Mutating a nanobody against L-ectoine synthase

The target is L-ectoine synthase from Alphaproteobacteria: MIVRDFNKIIKDERERVVSDAQWSSVRMLLADDGMGFSFHITFLEPGSEHTFEYKNHFESVYCMQGKGSITDIATGETHEIKPGVMYALDKHDRHILRAEEELVMACCFNPPVTGKEVHQADGSYALESA

The starting nanobody, numbered sequentially along its chain: QVQLQESGGGLVQAGGSLRLSCAASGTIISDYILGWYRQAPGKEREFVATILSYGVLRYADSVKGRFTISRDNAKNTVYLQMNSLKPEDTAVYYCAVQSRKSADLTYWGQGTQVTVSS

The predicted pose of the binder on its target:
């Protein structure tokens, strides 16, 4: 059984807090935990807009707090994000994530992230040098 | 009327430390996203550090490990502790208080100059 306390992580395990432009992620489960997925809580600042594409992971996201939108670039469709809404990137979908209000979201990646990934200029995690 | 006043800037040699303060009036900072930004001459304002919901801290890569953002809710004040200062840190530093509900409701201080000599 693995138990982690979000409040202890942000105080005492700062290495589990990964940040980039206008977002932060608190890593609660990572690849080394052996669960077959990683789990984190993500924060987007109000007014932020990010293009992401996770070529090597499926991502499932549940909105806990806030308001925003997600645009599927392939189709041009835009979906509202609000508490209770979830989305899953089942085709590694390239998307634009916008926060109107601060978004607080629970995120799951499978296969898991290691926690050392850095977003590339194209919005993906760096799983290879390119 | 929200007002933010930065203080603690000045001239410091490389490797030195400064602590910036931002005293807020007309609002209670605990309800907001709190941040520090900086602007060097001829450059755009850039992100330095933020306190988000639940006290989650976010830092620009260029300052991570050297700068610490903090707050004192009782004093209605935001701080930036700057250690191991470099000449590249020379800028006017601004504090910001941003609504969690709208990016358009962001209040800025007047700025405090930080100059790091080699």
């Amino acid at each position: 059984m693995i138990v982690r306390d979000f409040n202890k992580i942000i105080k005492d395990e700062r290495e589990r807090v990964v940040s980039d432009a206008q977002w932060s992620s608190v890593r609660m489960l990572l690849a080394d935990d052996g669960m077959g997925f990683s789990f984190h809580i993500t924060f987007l600042e109000p007014g932020s807009e990010h293009t992401f594409e996770y070529k090597n992971h499926f991502e499932s996201v549940y909105c806990m707090q806030g308001k925003g939108s997600i645009t599927d670039i392939a189709t041009g469709e835009t979906h509202e994000i609000k508490p209770g809404v979830m989305y899953a990137l089942d085709k590694h979908d390239r998307h634009i994530l916008r926060a109107e209000e601060e978004l607080v979201m629970a995120c799951c990646f499978n296969p898991p992230v290691t926690g050392k990934e850095v977003h590339q200029a194209d919005g993906s995690y760096a799983l290879e040098s390119a | 009327q929200v007002q933010l006043q930065e203080s603690g800037g000045g001239l410091v040699q490389a490797g030195g430390s400064l602590r910036l303060s931002c005293a807020a009036s007309g609002t209670i900072i605990s309800d907001y996203i709190l941040g520090w930004y900086r602007q060097a001459p001829g450059k755009e304002r850039e992100f330095v550090a933020t306190i988000l919901s639940y006290g989650v801290l976010r830092y620009a890569d260029s300052v991570k490990g050297r700068f610490t953002i903090s707050r004192d809710n009782a004093k209605n004040t935001v701080y930036l502790q700057m250690n191991s200062l470099k000449p590249e840190d020379t800028a006017v530093y601004y504090c910001a208080v941003q609504s969690r509900k709208s990016a358009d409701l962001t209040y800025w201080g007047q700025g405090t100059q930080v100059t790091v000599s080699s």

Every structure and binding outcome here is a computed prediction, not a measurement.

1. What does K to Y at position 101, in the nanobody's CDR3, do? Prediction: it is expected to hurt. K101 lies against target E101 and forms a salt bridge with it, which neutral tyrosine cannot do. That is a likely cause, although the variant cannot be placed reliably on the target. The starting design remains the reference, the best design so far.

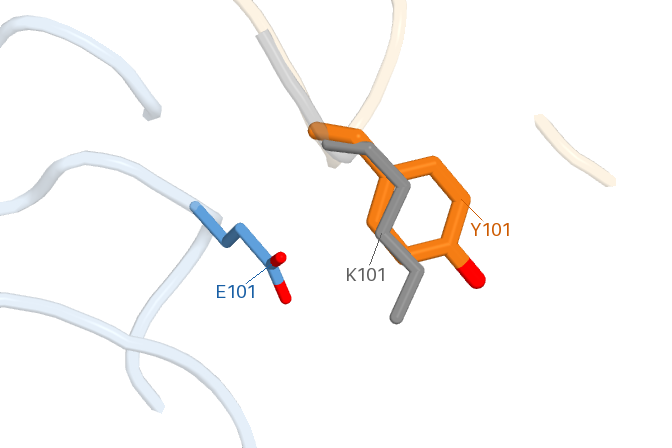
K to Y at position 101 beside target E101, with the old side chain gray, the new one orange and the target blue. The close-ups each come from a single predicted structure, whose polar contacts are dashed; the discussion ignores those that don't recur across predictions.

2. How about G to I at position 55, in CDR2? Prediction: the modelled interaction gets much weaker. Glycine only grazes target I10, and the variant's binding position is uncertain. Perhaps the loop has no room for a branched side chain, or needs a backbone shape that isoleucine resists.

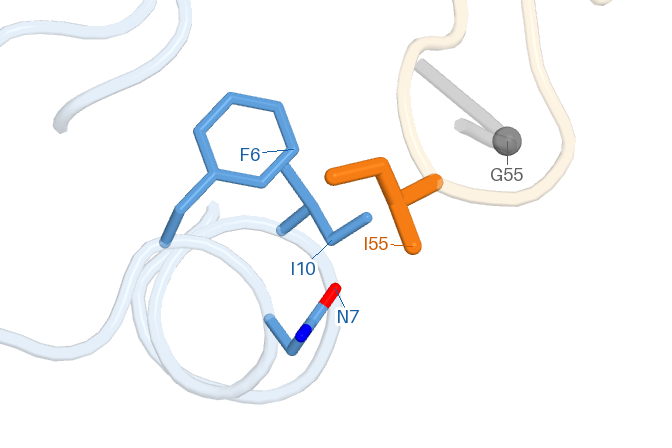
G to I at position 55, overlaid on the reference pose, with target F6, N7 and I10.

3. What if CDR2 takes S to V at position 53 and R to K at position 58? Prediction: the pair is expected to help, and becomes the reference. Valine gives up serine's contact with target F43 and its hydrogen bonds to target E102. Lysine keeps the salt bridge to target E45 and bonds to the target backbone at A21 as well as D20. Binder F47 also gains contact with target A21, while some packing elsewhere is lost. Neither mutation can be credited alone.

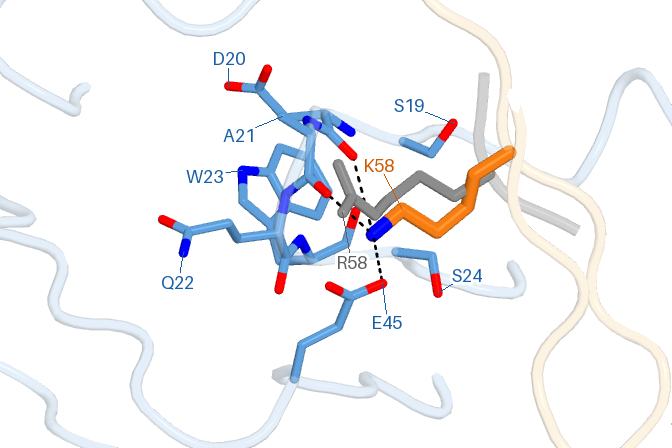
R to K at position 58, with target S19 through S24 and E45.

4. What follows from I to Y at position 33, in CDR1, with G to D at position 55? Prediction: this variant is predicted to bind worse. Tyrosine keeps contact with target P46 and adds E45 and E102, while aspartate makes a backbone hydrogen bond with target R14. However, binder F47, L52 and Y54 lose their links to target A21, F43 and Q65, respectively. Those losses may outweigh the gains.

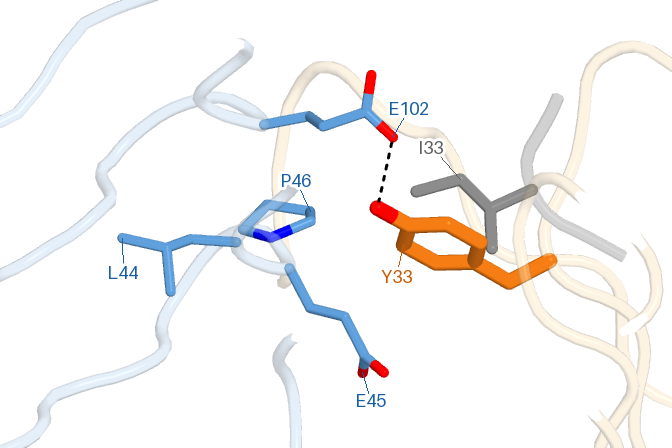
I to Y at position 33, with target E45, P46 and E102.

5. How does Y to E at position 54, in CDR2, fare? Prediction: it is predicted to be very harmful. Tyrosine rests on target F6, F43 and V104 and hydrogen bonds to target Q65. The variant has no dependable placement, plausibly because a charged carboxylate is a poor partner for this hydrophobic patch.

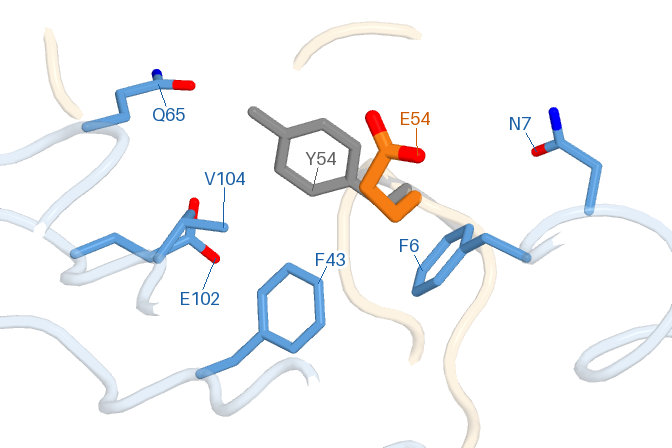
Y to E at position 54, overlaid on the reference pose, with target F6, F43, Q65 and V104.

6. What about L to P at position 57 with K to R at position 58? Prediction: the modelled interaction gets stronger, and both mutations carry forward. Proline, like leucine, only skims the target. The restored arginine keeps contact with target S19 and the E45 salt bridge, but lacks lysine's backbone bonds here. These contacts do not explain the gain. Proline might stiffen CDR2, but its effect is not isolated.

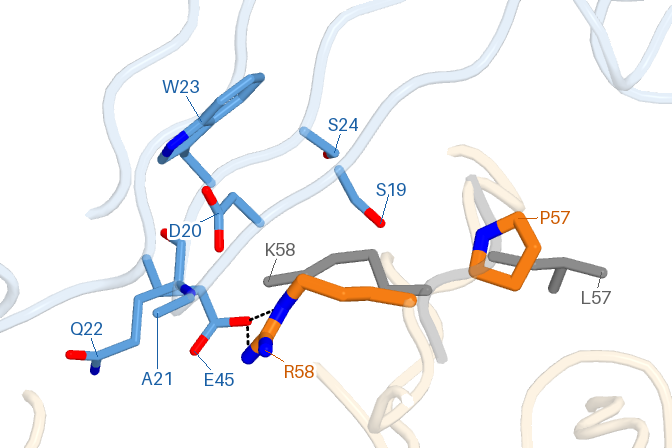
L to P at position 57 and K to R at position 58, with target S19 through S24 and E45.

7. What happens with R to F at position 100, in CDR3? Prediction: it is predicted to weaken binding greatly. Arginine holds target E102 through packing, a salt bridge and a backbone-to-backbone hydrogen bond. The variant yields no trustworthy complex, and phenylalanine's missing positive charge is a probable reason.

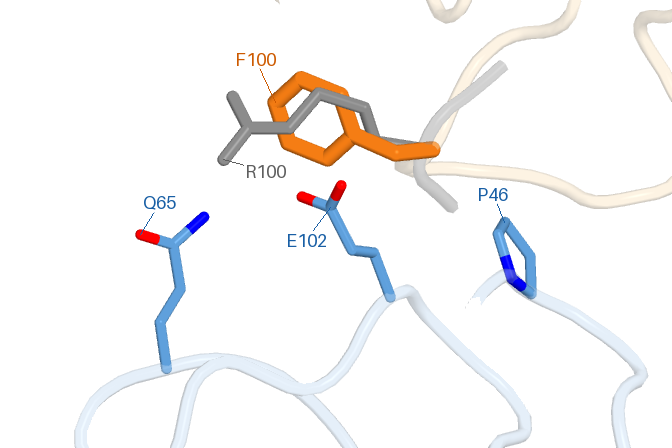
R to F at position 100, overlaid on the reference pose, with target P46, Q65 and E102.

8. And S to W at position 99 with R to Y at position 100? Prediction: the combination is expected to hurt badly. Tryptophan, like serine, hardly reaches target P46. Tyrosine keeps the backbone bond to target E102 but loses the salt bridge, and binder K101 loses its own bridge to target E101. Leaving both acids without partners probably costs more than the new packing elsewhere returns.

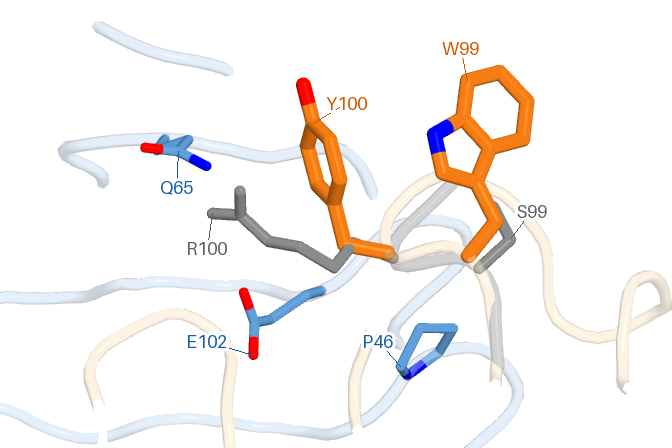
S to W at position 99 and R to Y at position 100, with target P46, Q65 and E102.

9. What comes of L to G at position 52, in CDR2, plus A to V at position 103, in CDR3? Prediction: the modelled interaction gets weaker. Glycine loses leucine's contact with target F43, and valine sits on target G47 where alanine sat on P46. Binder Y54 also parts from target V104. Looser hydrophobic packing may be responsible, though either mutation could contribute.

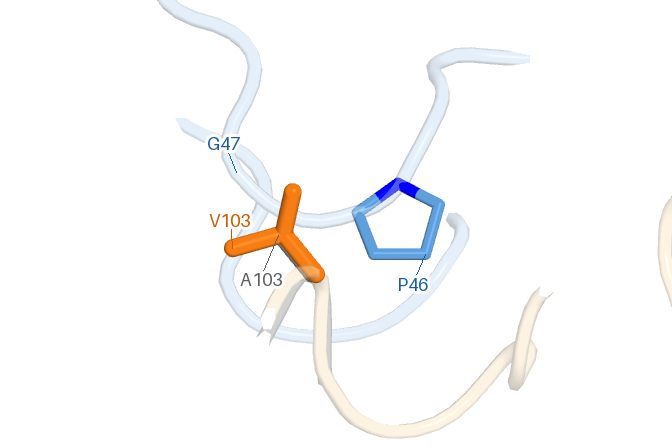
A to V at position 103, with target P46 and G47.

10. What does L to N at position 52 do on its own? Prediction: it is predicted to strengthen binding, giving a new reference. Leucine presses on target F43, whereas asparagine only brushes target S24, F43 and E102. The benefit appears indirect: binder T50 gains a hydrogen bond to target E45, and both T50 and binder I33 now pack against that glutamate. A modest polar side chain may let these neighbors settle closer.

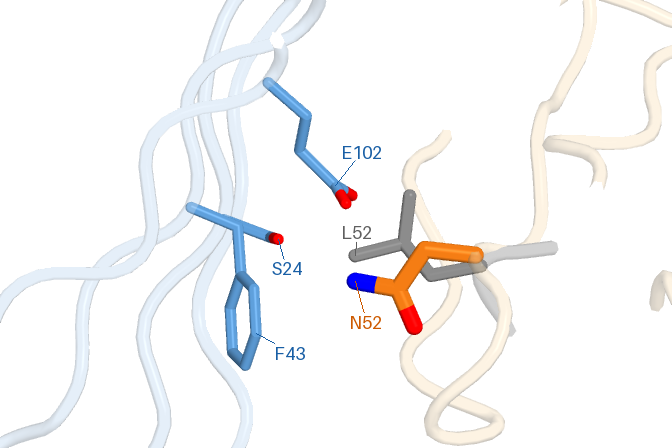
L to N at position 52, with target S24, F43 and E102.

11. How do R to Y at position 58 and Y to G at position 59 fare together? Prediction: the variant is predicted to bind far worse. In this reference, arginine lies along target S19 through W23 and pairs with target E45. Tyrosine keeps part of that stretch but loses Q22, W23 and the salt bridge, and binder I33 and T50 also let go of E45. The lost charge is a likely cause, though glycine at the lightly contacting position 59 could also loosen the fold.

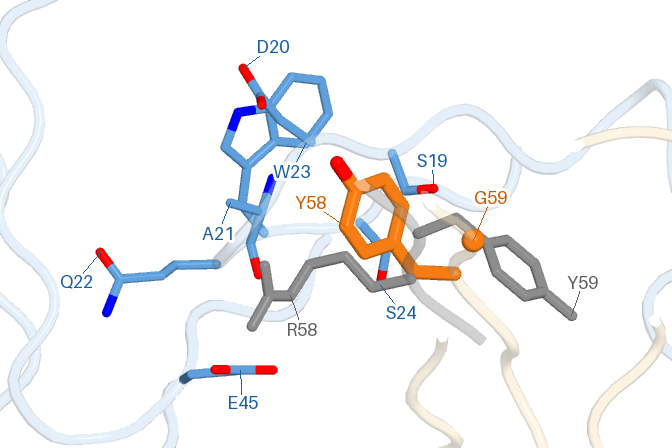
R to Y at position 58 and Y to G at position 59, with target S19 through S24 and E45.

12. What about I to T at position 33 with S to G at position 102, in CDR3? Prediction: this pair is predicted to be harmful. Isoleucine nestles against target E45 and P46, while the smaller threonine merely grazes target E102. Binder position 102 stays marginal either way, so lost packing at 33 seems the likelier explanation.

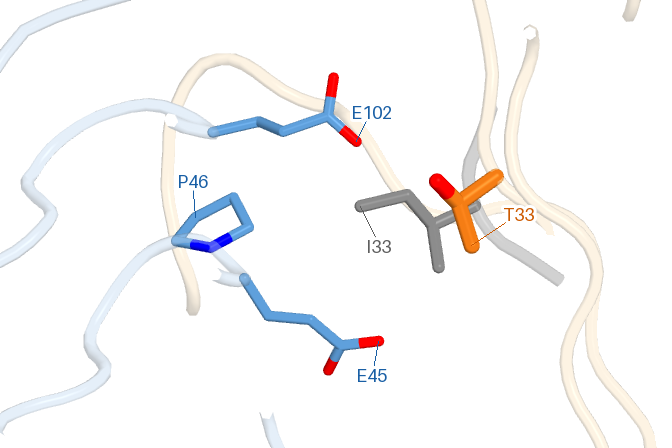
I to T at position 33, with target E45, P46 and E102.

13. What is the effect of P to I at position 57 with S to K at position 99? Prediction: the modelled interaction gets much weaker. Neither position makes much contact before or after. Elsewhere, binder I33 and T50 lose packing on target E45, and binder V56 leaves target I10, although CDR3 gains some packing. Altered loop shape is possible, but the contacts do not readily explain so large a drop.

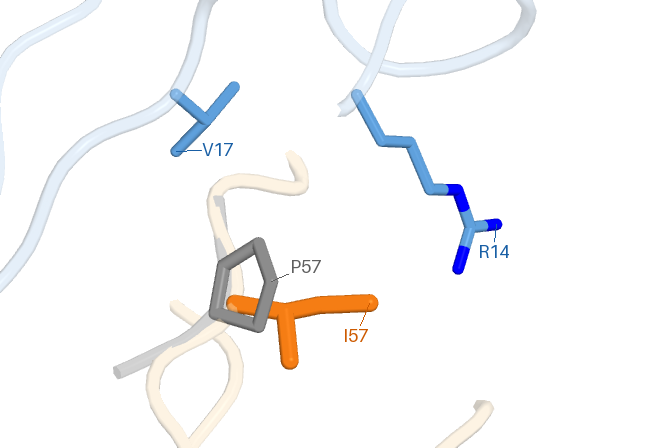
P to I at position 57, with target R14 and V17.

14. How does R to Y at position 100 fare alone? Prediction: it is expected to hurt severely. The backbone bond to target E102 survives, but the salt bridge disappears, and a new hydrogen bond from binder N52 to that glutamate does not compensate. With this mutation isolated, and both aromatic replacements faring poorly, arginine's charge looks important.

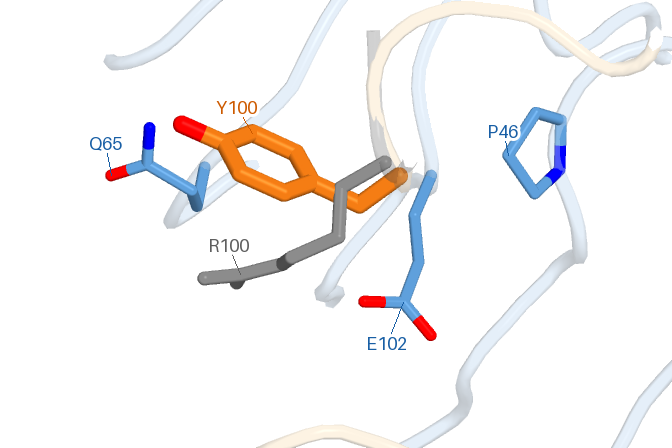
R to Y at position 100, with target P46, Q65 and E102.

15. What happens with I to Q at position 33 and S to F at position 102? Prediction: together they are predicted to weaken binding. Glutamine trades isoleucine's packing on target E45 and P46 for a hydrogen bond to E45, while binder T50 loses its hold on that residue. Phenylalanine finds no lasting contact where serine had only faint ones. Glutamine may simply displace an existing partner.

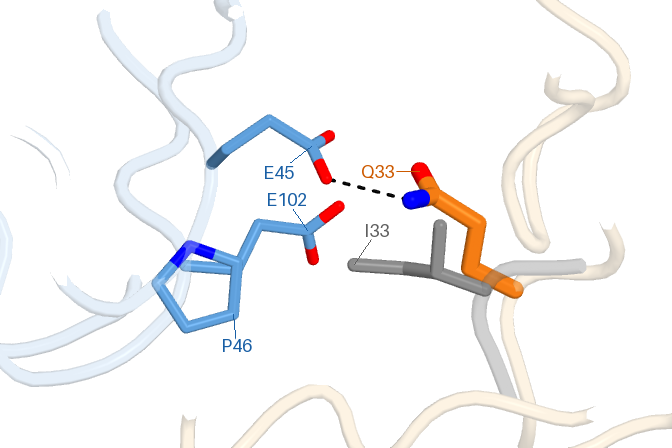
I to Q at position 33, with target E45, P46 and E102.

The best design overall is variant 10, which has a confidently modelled interface and is predicted to bind far better than the start. It carries L to N at position 52, S to V at position 53 and L to P at position 57: QVQLQESGGGLVQAGGSLRLSCAASGTIISDYILGWYRQAPGKEREFVATINVYGVPRYADSVKGRFTISRDNAKNTVYLQMNSLKPEDTAVYYCAVQSRKSADLTYWGQGTQVTVSS

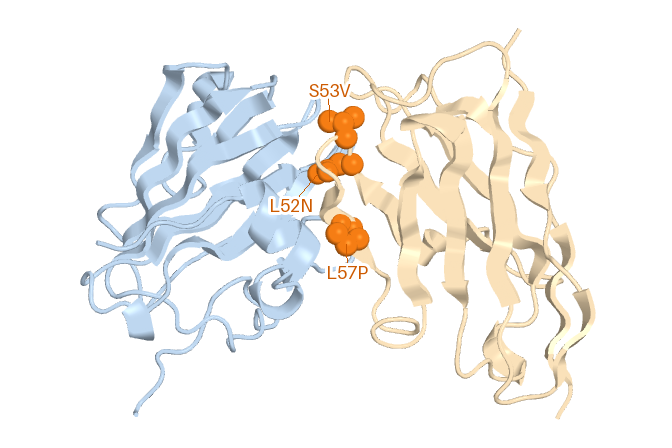
The final complex, with the target pale blue, the binder pale orange and side chains that differ from the start as orange spheres.

What does this target want from a binder? The predictions favor positive side chains facing its glutamates: binder R58 at target E45, R100 at E102 and K101 at E101. Lysine can also make the bridge from position 58. They favor aromatic Y54 and nonpolar V56 on the binder to cover the patch around target F6 and F43. Binder I33 and A103 supply nonpolar packing on target P46, while binder T50 offers a hydrogen bond to target E45.

The retained mutations, N52, V53 and P57, make little direct contact, which suggests tuning the residues around the anchors while preserving the anchors themselves. The predictions argue against replacing the positive charges with aromatics, putting an acid at position 54 or placing isoleucine at 55. Less certainly, since those mutations come in pairs, they also disfavor swapping I33 for a more polar residue.